Engineer: How does a minibinder grip a helical surface where greasy side chains lie among amides and charges? The target is bacteriohemerythrin from Eubacteriales.

Target sequence: METGNELIDSEHRMLFDAINQLLDACATGSGRTQITQTAQFLADYVDQHFSDEEKLQRENEYPHYKSHHTFHIKYKEMIRNLSNEFKHSEVTVQKVGELNRLVSILISHIKSEDKRLANYLKGQDV

Starting binder: NEEEEDEEESEERRRLRRRIPELDSLIAHLIVELINGKLSPRERRRLARRARRLFREFIDAILALYN

Structure prediction before any mutation:
């Protein structure tokens, strides 16, 4: 199992759980309703995660705070728009592909920025 | 040997970069079929299990690429 960064491990488990809830619903024929809920859950999850991350960044005067904040706003907008599309229109391969890509972007962002923030904090102790 | 190890790492990253789009496409088609298709309960469970395995591979591949 992952060690050394329990926050990242917790975030990955929550993402897995959200995806598993979607696929459980798909297995029972409730996938259309659940895919909107899954997108909404991801939007709520990232909102909380980004808020927590930004608080830590501000408390430590992280120099890249503004660029992270801009990315967080844009990402939240994209996932919320996708949730509305699932709610109000047909579920298509293109829209599910957008969900997949937003998941990929989230994972890569968290991994990259967690590493950069950790390195910054270690540099402050020098 | 370090040159060989670096080349193997580069090969694995190229494999993941190719595999991730493949998984994206497979997952998207499976989920659309699960949501829109006319499937028996048995077919639904079978396709959902496949989609779950592919999604797990997709996330693992992304984590490995950015690790």
């Amino acid at each position: 199992m992952e060690t050394g960064n329990e926050l990242i491990d917790s975030e990955h488990r929550m993402l897995f759980d959200a995806i598993n809830q979607l696929l459980d619903a798909c297995a029972t024929g409730s996938g259309r309703t659940q895919i909107t809920q899954t997108a909404q859950f991801l939007a709520d999850y990232v909102d909380q995660h980004f808020s927590d991350e930004e608080k830590l960044q501000r408390e430590n005067e992280y120099p890249h705070y503004k660029s992270h904040h801009t990315f967080h706003i844009k990402y939240k907008e994209m996932i919320r728009n996708l949730s509305n599309e699932f709610k109000h229109s047909e579920v298509t391969v293109q829209k599910v592909g957008e969900l997949n890509r937003l998941v990929s972007i989230l994972i890569s962002h968290i991994k990259s920025e967690d590493k950069r923030l950790a390195n910054y904090l270690k540099g402050q102790d020098v | 040997n370090e040159e060989e190890e670096d080349e193997e790492e580069s090969e694995e990253r190229r494999r993941l970069r190719r595999r991730i789009p493949e998984l994206d496409s497979l997952i998207a088609h499976l989920i659309v079929e699960l949501i829109n298709g006319k499937l028996s309960p048995r077919e639904r469970r079978r396709l959902a299990r496949r989609a779950r395995r592919l999604f797990r591979e997709f996330i693992d591949a992304i984590l490995a690429l950015y690790n």

Analyst: It has to cover the nonpolar patches while giving nearby polar groups partners or water. Every structure and binding outcome here is computed, and none is measured. Each round mutates the parent sequence, the best design so far, which is replaced only when a variant improves on it.

Engineer: Does H29Y+R52M reduce the binder's affinity for the target?

Analyst: Yes, predicted affinity decreases. On the binder's second helix, R52 forms a salt bridge with target D24 and a hydrogen bond with target N20, and methionine can make neither. On the first helix, tyrosine only grazes target V93, where H29 rests. Either mutation could be responsible.

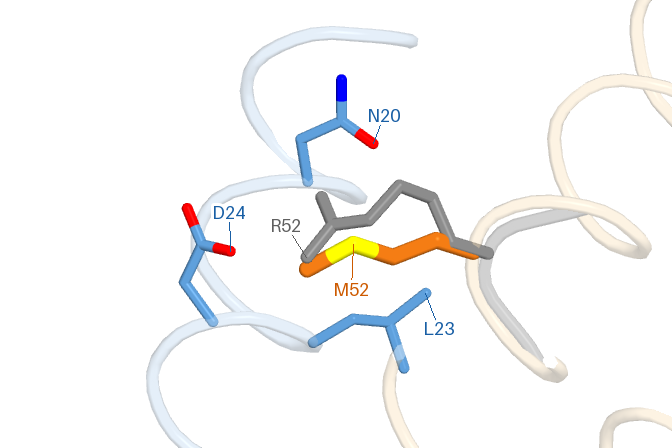
R52M beside target N20, L23 and D24, with the old side chain gray, the new one orange and target residues blue. Each close-up shows one of several predicted models, with close polar atoms joined by dashes; some don't hold up in repeat predictions, and the text doesn't count them.

Engineer: What verdict would you give I27E+R45K?

Analyst: Neutral; predicted binding is flat. Glutamate on the first helix gains a hydrogen bond to target N100, but binder D24 loses its backbone bond to that residue, perhaps an even trade. Both arginine and lysine at 45 merely brush target A27.

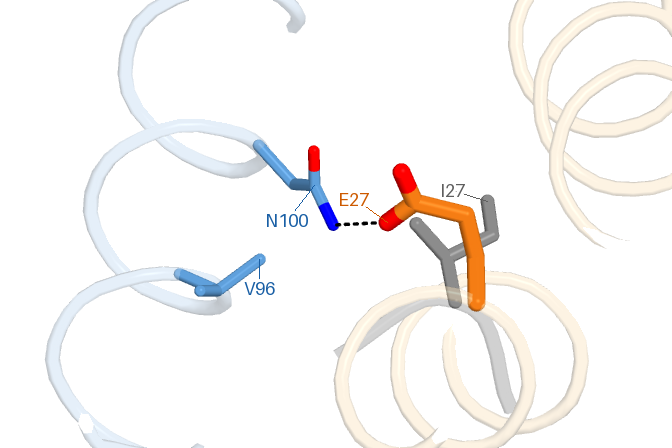
I27E with target V96 and N100.

Engineer: Could H29L+R52N cost the binder some of its grip?

Analyst: Yes, the modelled grip loosens. Asparagine keeps the hydrogen bond to target N20 but lacks the salt bridge, suggesting that the charge matters. However, leucine at 29 also gives up most contact with target V93, so the two effects remain entangled.

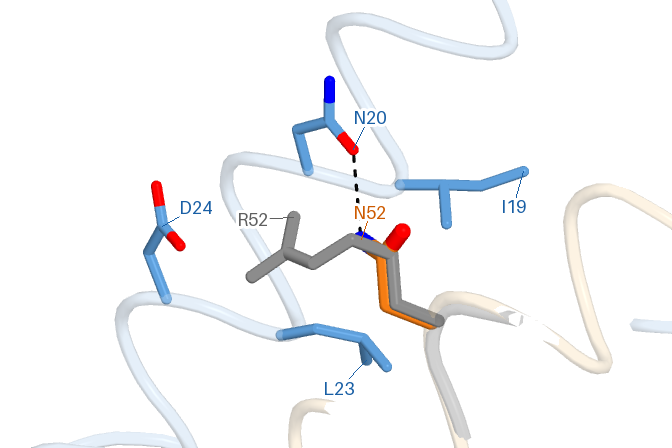
R52N with target I19, N20, L23 and D24.

Engineer: For A48S+D60V, which way does binding move?

Analyst: Neither way, in the prediction. Both sit on the second helix. Serine stays against target A27 and adds a hydrogen bond to the backbone of target L23, which may only repay the cost of shedding water. Position 60 goes from skimming target F16 to having no lasting contact.

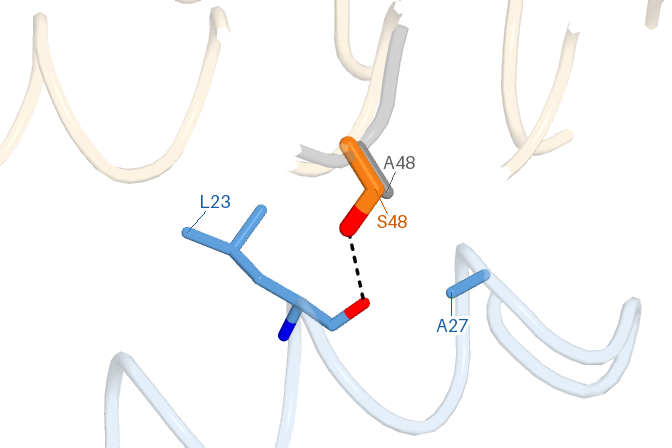
A48S with target L23 and A27.

Engineer: Is L34I+R49A a help, a hindrance, or neither?

Analyst: Neither, as modelled. Isoleucine, like leucine, lies against target C26, and position 49 has no stable partner before or after. Binder R45 and A48 pick up contacts nearby, without evident benefit.

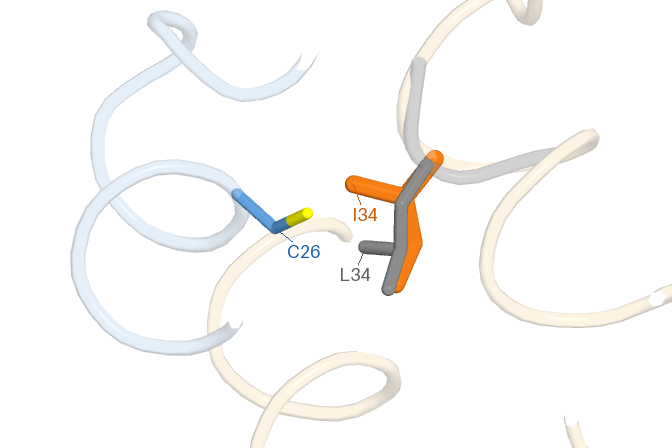
L34I with target C26.

Engineer: So if I introduce I27Y+N36I, does binding go down?

Analyst: Yes, it is predicted to drop. Tyrosine reaches target L23, V96 and N100, much more than I27 does, but binder I31 loses target L23 and binder D24 loses its backbone bond to target N100. The ring may crowd its neighbours. Meanwhile, isoleucine at 36 cannot replace asparagine's hydrogen bond to the backbone of target V91.

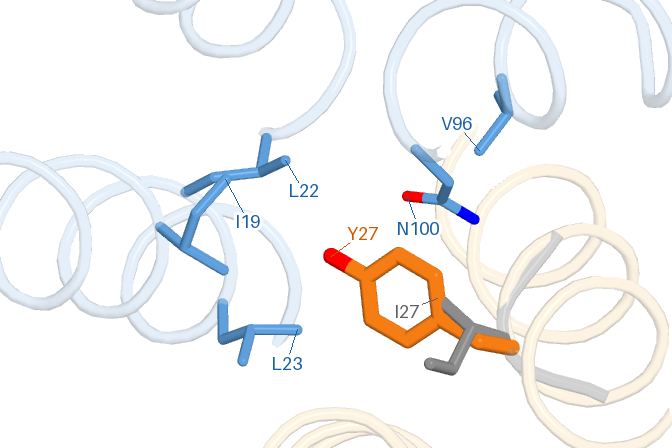
I27Y with target I19, L22, L23, V96 and N100.

Engineer: Does I35L reduce affinity?

Analyst: Yes, computed affinity decreases. Near the end of the first helix, binder I35 nestles among target G31, R32, I35 and V91. Leucine retains only G31 and V91 of that group. Since the side chains are isomers, shape is the likely reason: branching close to the backbone seems to suit this spot.

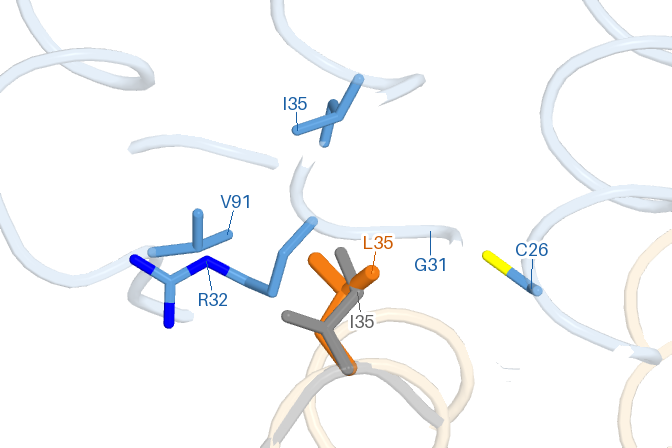
I35L with target C26, G31, R32, I35 and V91.

Engineer: What is your verdict on F55Y?

Analyst: Favourable; predicted binding goes up. From the second helix, phenylalanine touches target I19 and L23. Tyrosine keeps I19, gives up L23 and reaches target N100 with a hydrogen bond. The ring plausibly continues to cover nonpolar surface while its hydroxyl satisfies the amide. F55Y joins the parent sequence.

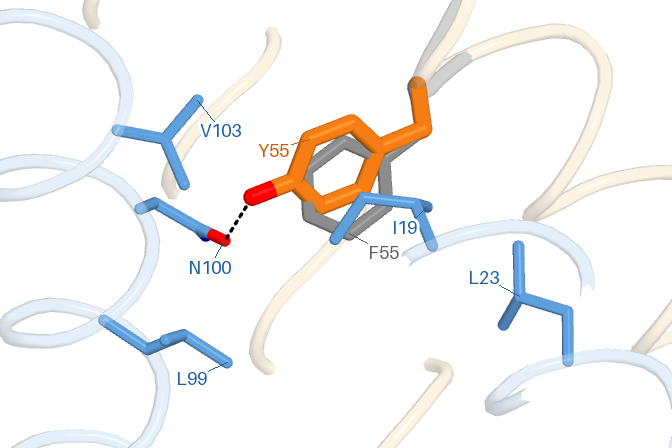
F55Y with target I19, L23, L99, N100 and V103.

Engineer: Could I27E+I59Y cost some grip?

Analyst: Yes, the predicted grip loosens greatly. Tyrosine at 59 keeps isoleucine's contacts with target F16 and I107 and bonds to the backbone of target H12. E27 bonds to target N100, but binder Y55 loses its hold there, and binder D24 its backbone bond. Glutamate, tolerated earlier, may now compete with Y55, or the new ring may displace Y55.

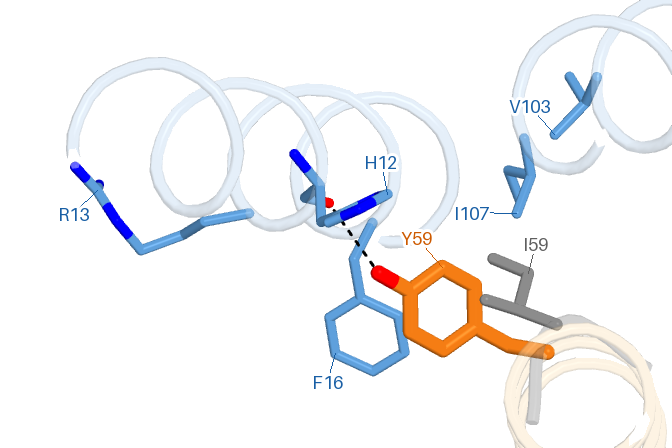
I59Y with target H12, R13, F16, V103 and I107.

Engineer: In which direction does D24N+Y66N take binding?

Analyst: Upward: predicted binding improves. Binder N24 still hydrogen-bonds to target N100 and adds a bond to the backbone of target G97; an amide can donate where aspartate cannot. At the end of the second helix, Y66 simply leans on target S108, whereas asparagine bonds to it, touches target K111 and makes a backbone hydrogen bond with target K115. The credit cannot be divided, and both mutations enter the parent sequence.

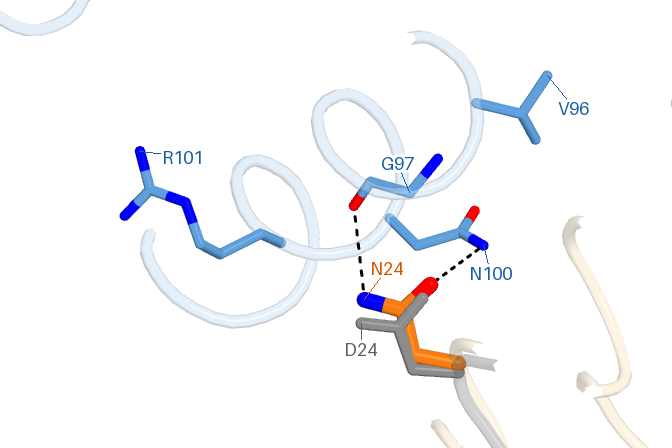
D24N with target V96, G97, N100 and R101.

Engineer: Would you call N66Q a help, a hindrance, or neither?

Analyst: Neither, by the prediction. The longer amide stays against target S108 and K111 but drops the hydrogen bonds to target S108 and K115, so those bonds appear dispensable. The parent sequence keeps N66.

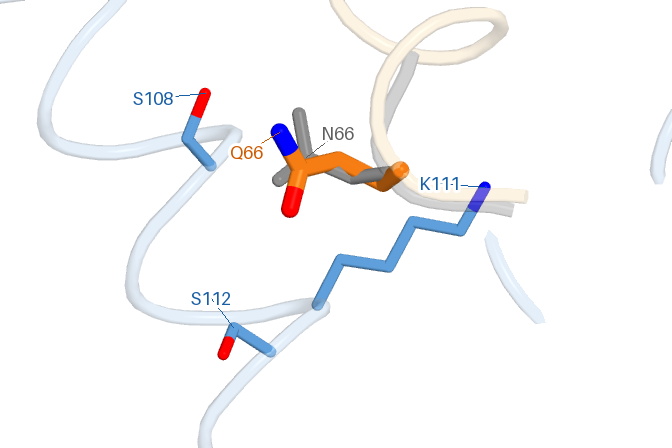
N66Q with target S108, K111 and S112.

Engineer: If I introduce L34Y, does binding go down?

Analyst: Yes, modelled binding drops. Tyrosine retains target C26 and adds contact with target A27, including a bond to its backbone. Elsewhere, binder R52 loses its bond to target N20 and binder L63 leaves target H12. The larger side chain may shift how the helices sit.

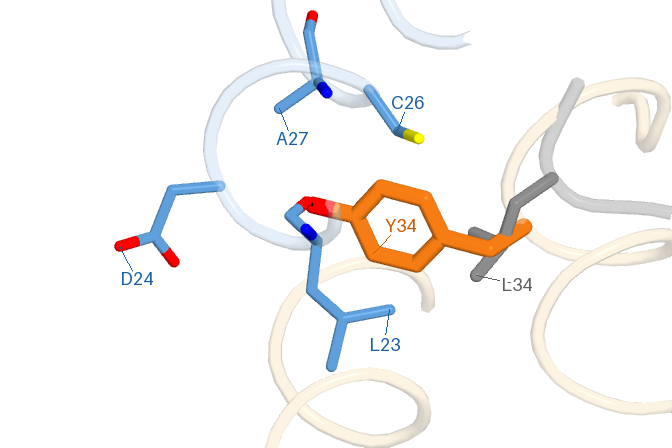
L34Y with target L23, D24, C26 and A27.

Engineer: Does N24V reduce affinity?

Analyst: No, predicted affinity seems steady. Valine loses the bond to target G97, but fits against target G97, N100 and R101 and bonds to N100 through its backbone. Binder I59 and L63 lose target I107, while binder F58 gains target S104. An amide at 24 looks optional, though N24 stays.

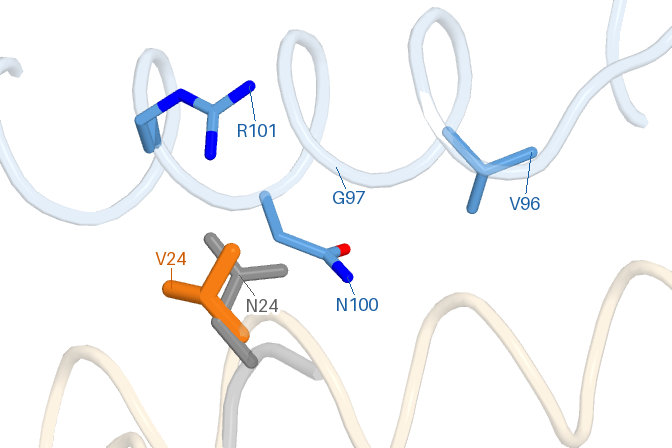
N24V with target V96, G97, N100 and R101.

Engineer: How would you judge V32A?

Analyst: Neutral; computed binding is flat. Valine on the first helix spans target T92 and V93, while alanine reaches only V93. The extra contact apparently contributes little.

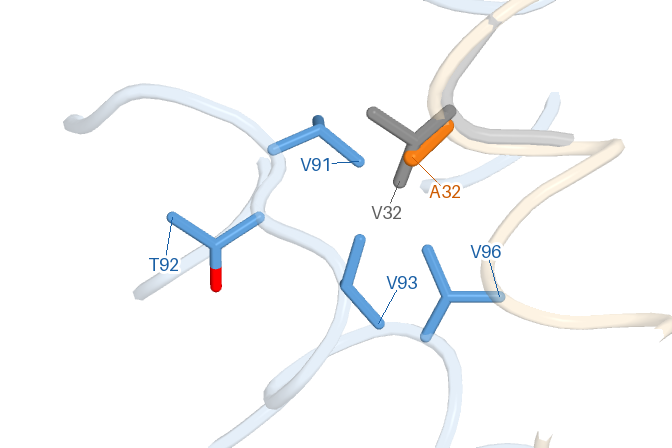
V32A with target V91, T92, V93 and V96.

Engineer: Could L34I+I59F loosen the grip?

Analyst: No, the expected grip stays as before. Position 34 still meets target C26. Phenylalanine adds target I19 and V103 to F16 and I107, perhaps offset by binder I31 and L63 losing target L23 and H12, respectively. A ring evidently can fit at 59, so bulk alone is unlikely to explain the I27E+I59Y round.

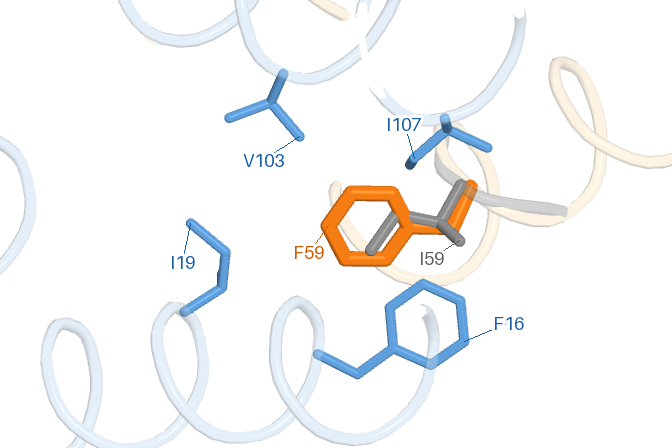
I59F with target F16, I19, V103 and I107.

Engineer: For A51W, which way does binding go?

Analyst: Downward: predicted binding deteriorates. Alanine on the second helix hardly reaches target L23, whereas tryptophan presses against target L22 and L23. Binder I31 then loses L23, and binder R52 and Y55 lose their bonds to target N20 and N100. The indole probably takes room that those interactions need.

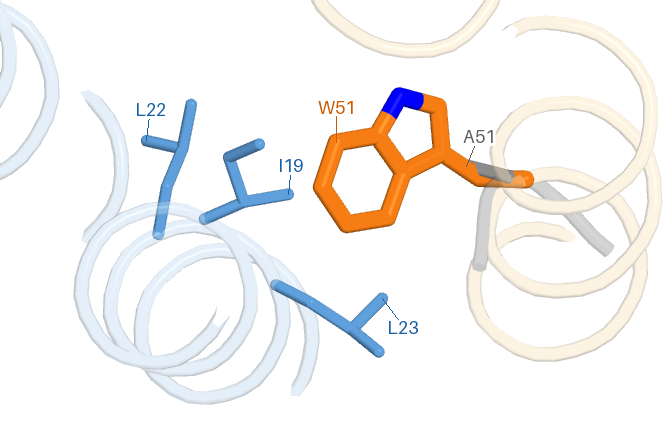
A51W with target I19, L22 and L23.

Engineer: Which design comes out best overall?

Analyst: The one carrying D24N+F55Y+Y66N. It is predicted to bind better than the start, and its interface is modelled with confidence.

Final binder: NEEEEDEEESEERRRLRRRIPELNSLIAHLIVELINGKLSPRERRRLARRARRLYREFIDAILALNN

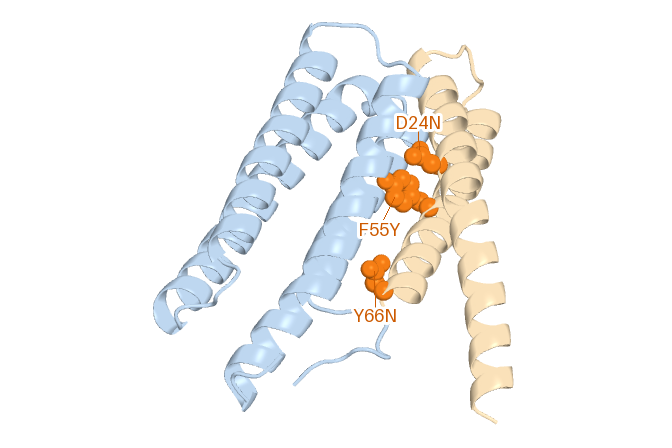
The final complex, with the target pale blue, the binder pale orange and the side chains from D24N+F55Y+Y66N as orange spheres.

Engineer: What does this target want from a binder?

Analyst: The predictions favour a nonpolar core with well-placed polar partners. The clearest preferences are tyrosine at binder 55, spanning target I19 and N100, and isoleucine over leucine at binder 35. Binder I31 covers target L23 and V96, while isoleucine or phenylalanine at 59 covers target F16 and I107.

Asparagines at binder 24 and 66 are favoured as a pair, though valine at 24 or glutamine at 66 does about as well. Binder R52, with its salt bridge, looks worth keeping, as do H29 and N36, although that evidence comes only from paired mutations. Binder 32 tolerates trimming to alanine.

The predictions disfavour tyrosine at binder 34, tryptophan at 51 and especially I27E+I59Y alongside Y55. Each makes new contacts while existing hydrogen bonds disappear, so keep 34 aliphatic and 51 small, and avoid disturbing the partners of target N20 and N100.